An arginine stands on a helix of our target, a turn away from an isoleucine, so that a positive charge and a greasy side chain share one face. The target is a histidine kinase from Desulfobacterales, possibly a single domain of it, and the binder is a nanobody of 112 residues. Every structure here, and every rise or fall in binding, is computed rather than measured.

The target sequence: MKDVFTICVLDDEPIVGDRLKPELEEDGYEVEVFTDSASAIRRLDEKCFDIFITDLKMEGVDGMGFLEKVKESCKNSEVIMITGYATLESVRESFVRGAYDVIAKPFRIDEIRAAVKKARSRVRKTRG

The starting nanobody: EVQLVESGGGLVQAGGSLRLSCVASGISISGHDLAWYRQPPGNERDWVATITSRRTYYADSVKGRFTVSRDNAKNTLYLQMNSLEPEDTATYYCWDYDAEIWGQGTLVTVSS

Structure prediction before any mutation:
Amino acid sequence: MKDVFTICVLDDEPIVGDRLKPELEEDGYEVEVFTDSASAIRRLDEKCFDIFITDLKMEGVDGMGFLEKVKESCKNSEVIMITGYATLESVRESFVRGAYDVIAKPFRIDEIRAAVKKARSRVRKTRG
Amino acid sequence: EVQLVESGGGLVQAGGSLRLSCVASGISISGHDLAWYRQPPGNERDWVATITSRRTYYADSVKGRFTVSRDNAKNTLYLQMNSLEPEDTATYYCWDYDAEIWGQGTLVTVSS
Repeated sequence: MKDVFTICVLDDEPIVGDRLKPELEEDGYEVEVFTDSASAIRRLDEKCFDIFITDLKMEGVDGMGFLEKVKESCKNSEVIMITGYATLESVRESFVRGAYDVIAKPFRIDEIRAAVKKARSRVRKTRG
Repeated sequence: EVQLVESGGGLVQAGGSLRLSCVASGISISGHDLAWYRQPPGNERDWVATITSRRTYYADSVKGRFTVSRDNAKNTLYLQMNSLEPEDTATYYCWDYDAEIWGQGTLVTVSS
């Protein structure tokens, strides 16, 4: 049984996860960081996280592919996409595929903290 | 006023080299984590390279060709780009993770 919200961060830029993890942990979340999509996908076989933060553009399985996998495997989770420059089409497609939010990269930490807080409220509602 | 200013971009033939600079003013970059990003025409910004106090990291597409470095005394971040390819054509931006600012960018065009 867990009472703590869990977050998965997937970004091939190692510094992104390294900087996000301590900030989000300070906010009371449990955070796991991955720099490649294969490792994150393997982790999904073991558990679902409440919130996923994933880079849209990555080597291998990209962020859209990862989003799709999460929505298939973890129906109660929310996904926040991060992207280097969101076109209208890529942002729209992210939402169509079920993303909760899309944030431009590079981002300020407070932007991520705010998006996570809003996503957490939505996850709480669906948990009942 | 706090700002980052990129320079050193220009037109170069494939196989050539360029060195980009990013000069900070109003803040010291010493101890900061810094990065280069690039935005190809009509595409999303891509991460290129990161330098911390202890290590450097590179995107797979630039490993072995690009080198990020810094000179804290000159308050400057550098990107040495060798063996340039047309796919490297982009506006290059520096980013300061600690100050959460970035510059206006410098255009690099690689012709075949």

Numbering runs sequentially along each chain, without an antibody scheme. The arginine is target R19 and the isoleucine is I15, with P14 and D18 nearby and a loop carrying P106, F107 and R108. Each step edits the parent sequence, meaning the best binder so far.

Is the S28T+Y97F+E100F variant worth pursuing for binding? Yes, it is predicted to bind better, and it becomes the parent sequence. In CDR3, E100 forms a salt bridge with target R108 and hydrogen bonds to R108 and I109. F100 gives these up to lie against target P106, F107 and R108. F97, lacking the tyrosine hydroxyl, loses a hydrogen bond to target E13 but keeps its contacts with I15 and R19. Position 28, in CDR1, has no lasting contact before or after.

Elsewhere, binder Y37 settles against target E13, binder Y57 gains a hydrogen bond to target D18, and binder R45 leaves target G84. Covering the nonpolar part of the loop with a ring plausibly helps, but the three edits come together and none can claim the credit.

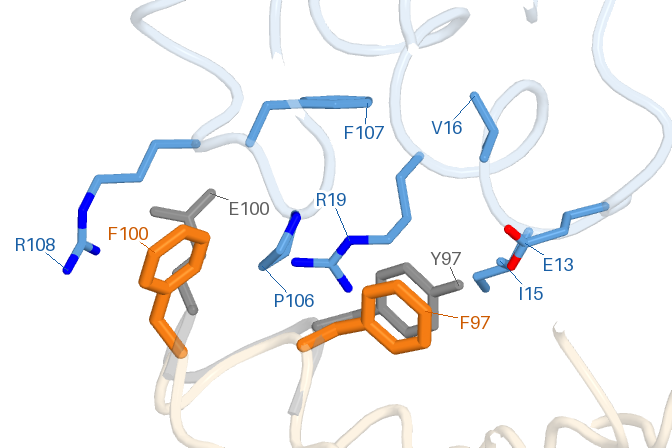
E100F and Y97F, with old side chains in gray, new ones in orange and target residues, including E13, I15, R19 and P106 to R108, in blue. Each close-up shows one of several predicted models, with close polar atoms joined by dashes; the discussion ignores those that don't recur across predictions.

Which label fits T52I: beneficial, detrimental or neutral? Detrimental, and strongly so in the prediction. T52, in CDR2, only grazes target I15, and with isoleucine the nanobody has no reliable placement. A light contact need not mean spare room, and a larger, wholly nonpolar side chain may fit poorly here.

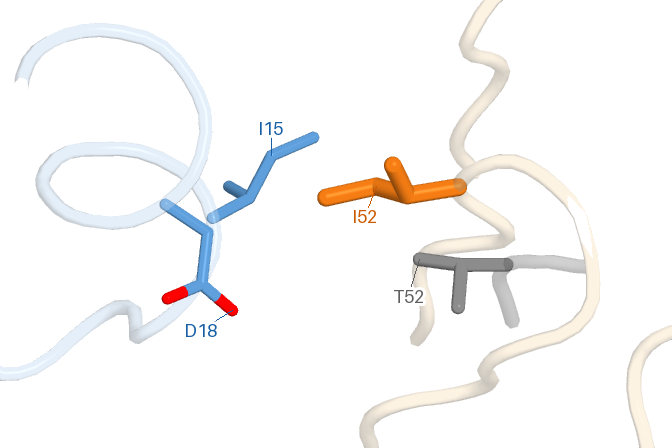
T52I beside target I15 and D18.

Does D33E reduce binding to the target? Yes, predicted binding drops sharply. D33, in CDR1, rests against target I15 and forms a salt bridge with R19. Glutamate keeps the charge, yet no convincing complex emerges. Its extra methylene presumably carries the carboxylate beyond the spot where both contacts can be made.

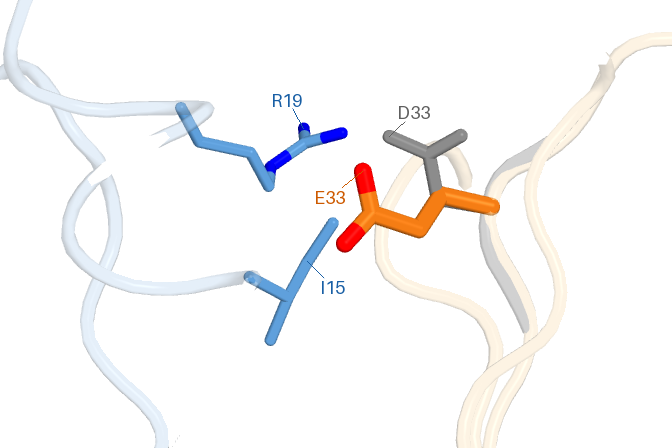
D33E near target I15 and R19, with the variant overlaid on the parent's pose.

What happens to binding in the D33N variant? It likely goes down a long way. Asparagine is nearly the shape of aspartate, but a neutral amide cannot form the salt bridge to target R19, and the binding mode becomes uncertain. Taken with glutamate, this suggests that binder position 33 needs both the charge and the short reach.

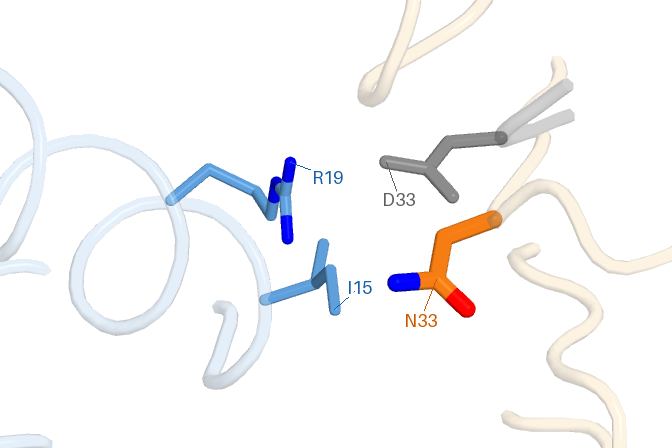
D33N with target I15 and R19.

What's the likely effect of D33R+T50F+F97D? Likely a large loss in binding. All three original binder residues touch target I15, and the variant cannot be placed with confidence. R33 would face the like charge of target R19, F50 adds bulk, and D97 replaces a ring with a charge beside a nonpolar surface. Any of these could be responsible.

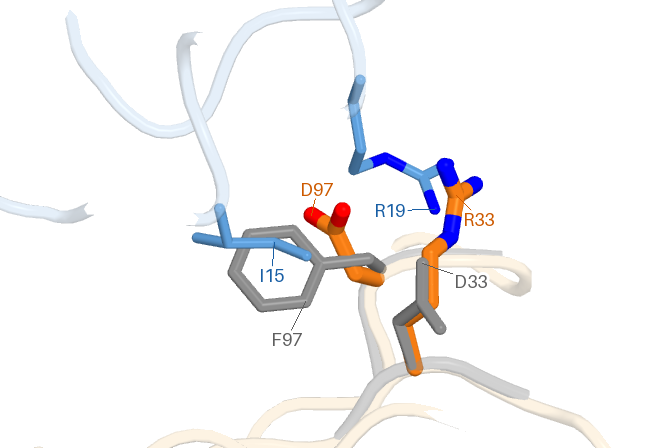
D33R and F97D near target I15 and R19, with the variant superimposed on the parent's pose.

What verdict would you give Y57T for binding the target? Favourable: computed binding goes up, and T57 joins the parent sequence. In CDR2, Y57 leans on target P14 and hydrogen bonds to D18. Threonine keeps the proline contact and drops the hydrogen bond, while binder R55 gains a salt bridge to target D18. The smaller residue may let its neighbour offer that aspartate a better partner.

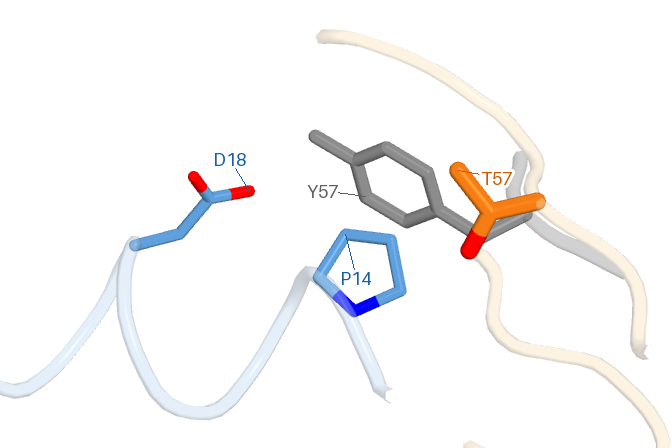
Y57T beside target P14 and D18.

Is the D33S variant worth pursuing? No, it is expected to bind far worse. Serine only brushes target I15 and R19, the salt bridge is gone, and the nanobody shifts on the target. A small hydroxyl apparently cannot hold the position as the carboxylate does.

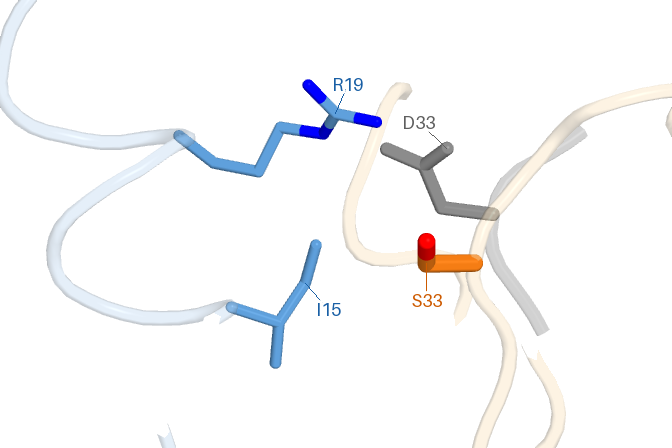
D33S with target I15 and R19.

Would you call D33T+T50F+T57E beneficial, detrimental or neutral? Detrimental, by a wide predicted margin. In the parent sequence, D33 and T50 meet target I15 and T57 meets target P14, whereas the variant yields no trustworthy arrangement. Losing the charge that pairs with target R19 may be enough, so we learn little about the other two edits.

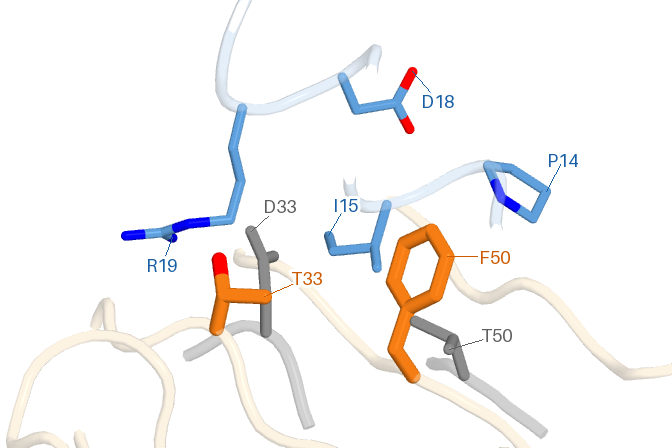
T50F and D33T among target P14, I15, D18 and R19.

Does T50Y+F97W+F100P reduce binding? Yes, the modelled reduction is large. Binder Y50 now reaches target P14 as well as I15. W97 extends to target P106 and F107 but loses the backbone hydrogen bond to R19. P100 touches only target R108, where F100 also covers P106 and F107. Wider contact at two positions is therefore no guarantee of a gain. Crowding, the missing ring or a proline constraint on CDR3 could each contribute.

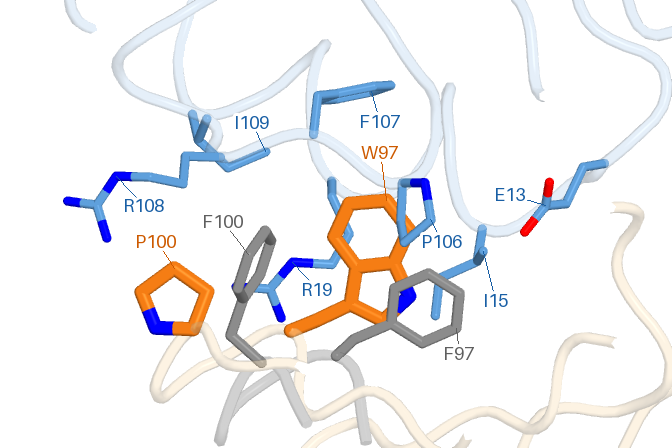
F97W and F100P with target residues including I15, R19, P106, F107 and R108.

What happens to binding with D33W+T50D+F97V? It likely falls steeply, and no dependable complex is found. The edits rebuild the binder's surface around target I15 and remove the salt bridge from position 33 to target R19. The new aspartate at 50 does not compensate in this combination, perhaps because that position faces the isoleucine.

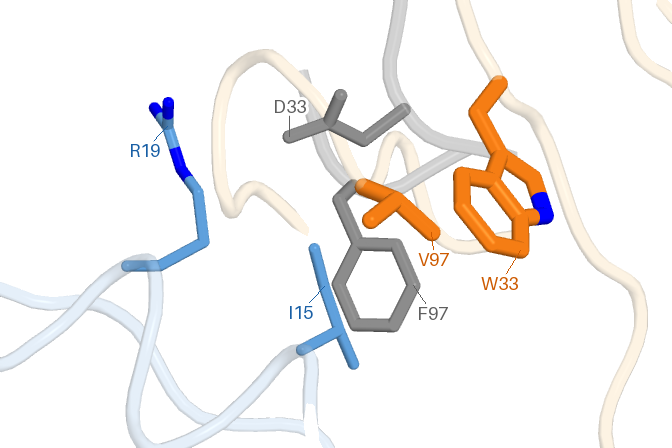
D33W and F97V beside target I15 and R19.

What effect would you expect from D33R+W95I+F100L? Likely a severe loss in binding, with the nanobody's position left unresolved. The charge facing target R19 is reversed, and CDR3 gives up the rings that cover the target loop, W95 on P106 and F100 on P106 to R108. Helix and loop contacts are both altered, so the blame cannot be divided.

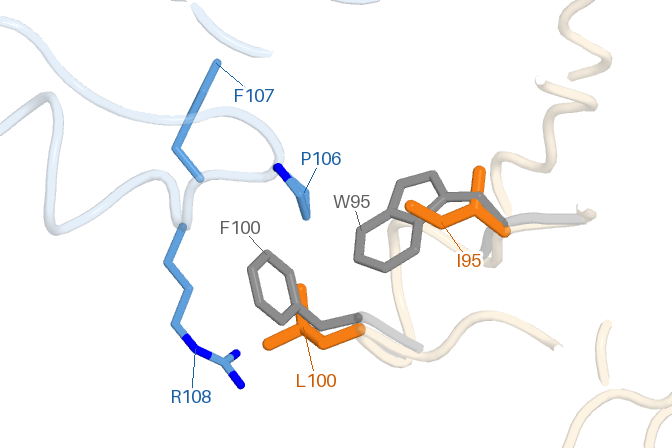
F100L and W95I near target P106, F107 and R108, with the variant set onto the parent's pose.

What is your verdict on F100L alone? Unfavourable: predicted binding goes far down. Leucine still touches target R108 but loses P106 and F107. This isolates binder position 100 and suggests that being hydrophobic is not sufficient. The broad, flat phenyl ring seems to span a stretch of loop that the shorter, branched chain cannot.

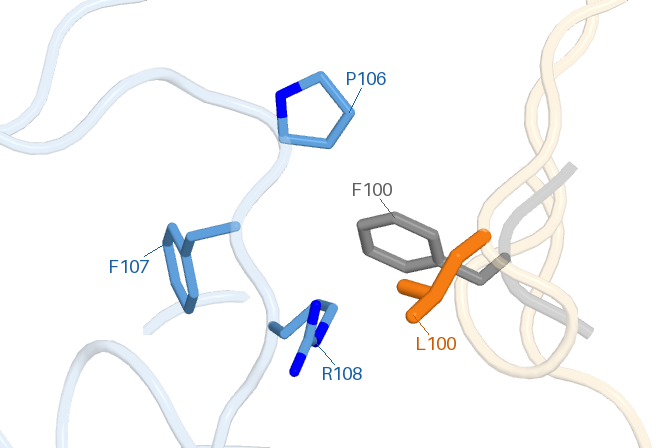
F100L against target P106, F107 and R108.

Is D33M worth pursuing for binding? No, it is modelled as binding much worse. The nanobody takes a different pose, with M33 against target E68, K69 and E72 instead of I15 and R19. Those contacts are best read as a sign that the original site is no longer favoured without the aspartate.

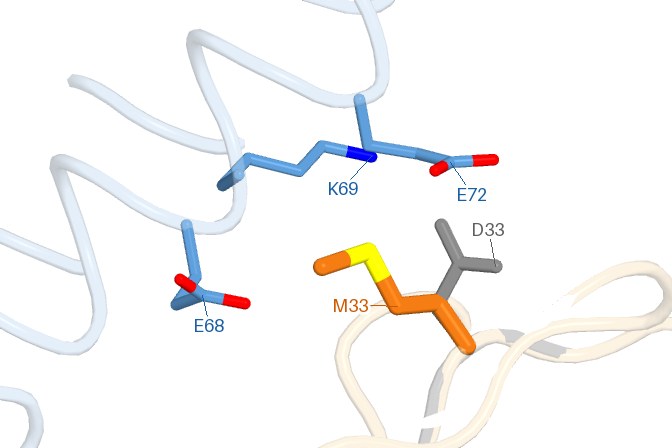
D33M near target E68, K69 and E72, with the old binder overlaid on the new pose.

Is D33L+T57I+F100Y beneficial, detrimental or neutral? Heavily detrimental, by the computation, and no credible binding mode appears. Leucine cannot pair with target R19, while the other edits alter the residues meeting target P14 and the P106 loop. Since replacing D33 is so costly alone, we cannot judge I57 or Y100 from this step.

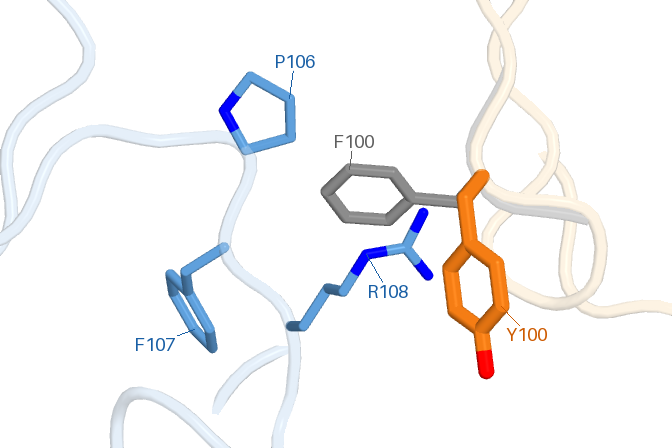
F100Y near target P106, F107 and R108, with the variant placed on the parent's pose.

Does D33S+T57S+D98P reduce binding to the target? Yes, greatly, according to the prediction. Binder D33 and D98 both form salt bridges with target R19, and both charges go, along with a methyl group from the residue touching target P14. The complex is left ill defined, probably in part because the arginine has lost its acidic partners.

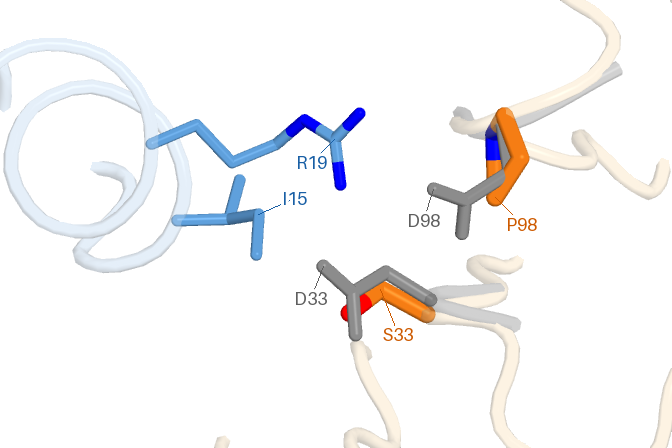
D33S and D98P near target I15 and R19, with the variant overlaid on the parent's pose.

What happens to binding in the T52S variant? It likely goes up, and S52 is carried into the parent sequence. Serine skims target I15 just as threonine does, so its own contacts do not explain the gain. Nearby, however, binder R54 comes to rest against target D18. Removing a methyl may let CDR2 settle closer, which would also fit the loss with isoleucine.

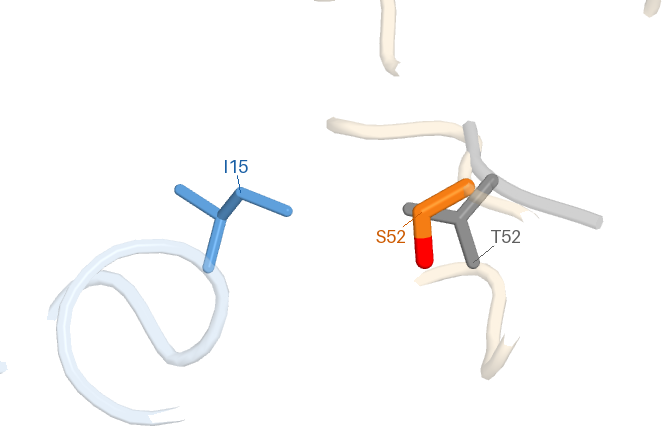
T52S beside target I15.

What's the likely effect of W95S? Likely a major loss in binding. The indole of binder W95 lies against target P106, which serine hardly reaches. Aromatic faces pair well with proline rings, and removing this one probably leaves a gap. It may also take support away from CDR3.

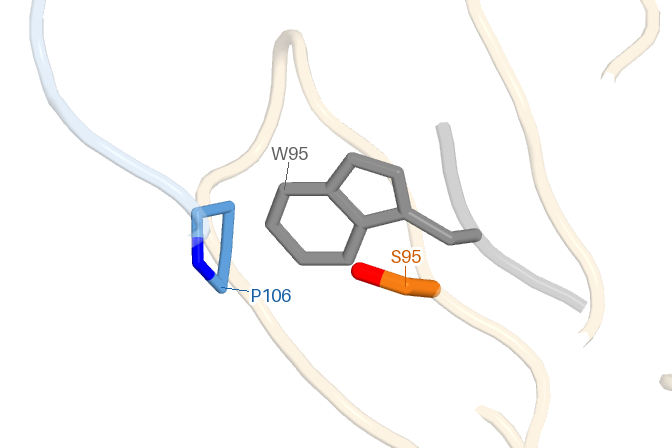
W95S beside target P106.

What verdict would you give S52H+D98Q+F100W? Unfavourable: expected binding falls a long way, and the nanobody finds no well-supported position. Histidine adds bulk near target I15, glutamine removes a charge paired with R19, and tryptophan enlarges the ring against the P106 loop. Each is a plausible cause, and none is tested alone.

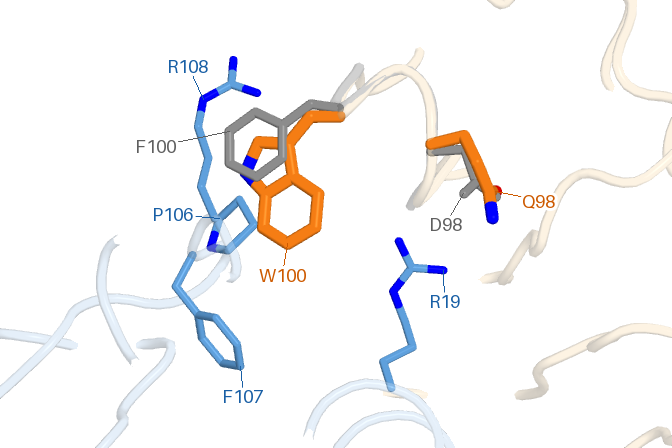
F100W and D98Q near target R19, P106, F107 and R108, with the variant superimposed on the parent's pose.

The best design carries S28T+T52S+Y57T+Y97F+E100F. It is predicted to bind far better than the starting nanobody, and its interface is modelled with confidence.

Its sequence: EVQLVESGGGLVQAGGSLRLSCVASGITISGHDLAWYRQPPGNERDWVATISSRRTTYADSVKGRFTVSRDNAKNTLYLQMNSLEPEDTATYYCWDFDAFIWGQGTLVTVSS

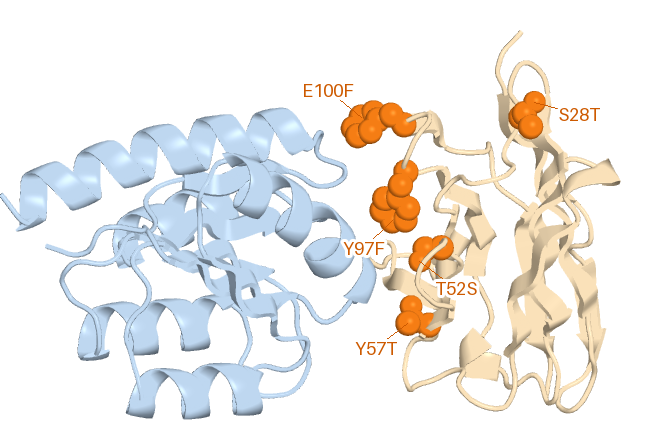
The whole final complex, with the target in pale blue, the binder in pale orange and side chains that differ from the start as orange spheres.

So what does this target want from a binder? At the helix, the predictions favour aspartate at binder position 33, touching target I15 and pairing with R19, which D98 also engages. Binder T50 and F97 complete the surface around that isoleucine. At the target loop, they favour aromatic rings, with W95 on P106 and F100 across P106, F107 and R108. In CDR2 they favour small hydroxyl side chains, S52 and T57, with R54 and R55 meeting target D18.

The framework also takes part, though no step tests it: binder Y37 and W47 meet target E13, and binder E44 and D46 pair with target K57. The predictions argue against lengthening or neutralising D33, adding bulk at 52, and replacing the rings at 95 or 100 with smaller side chains. Large residues at 50 and replacements of D98 fare badly too, but appear only alongside other edits, so those warnings are less certain.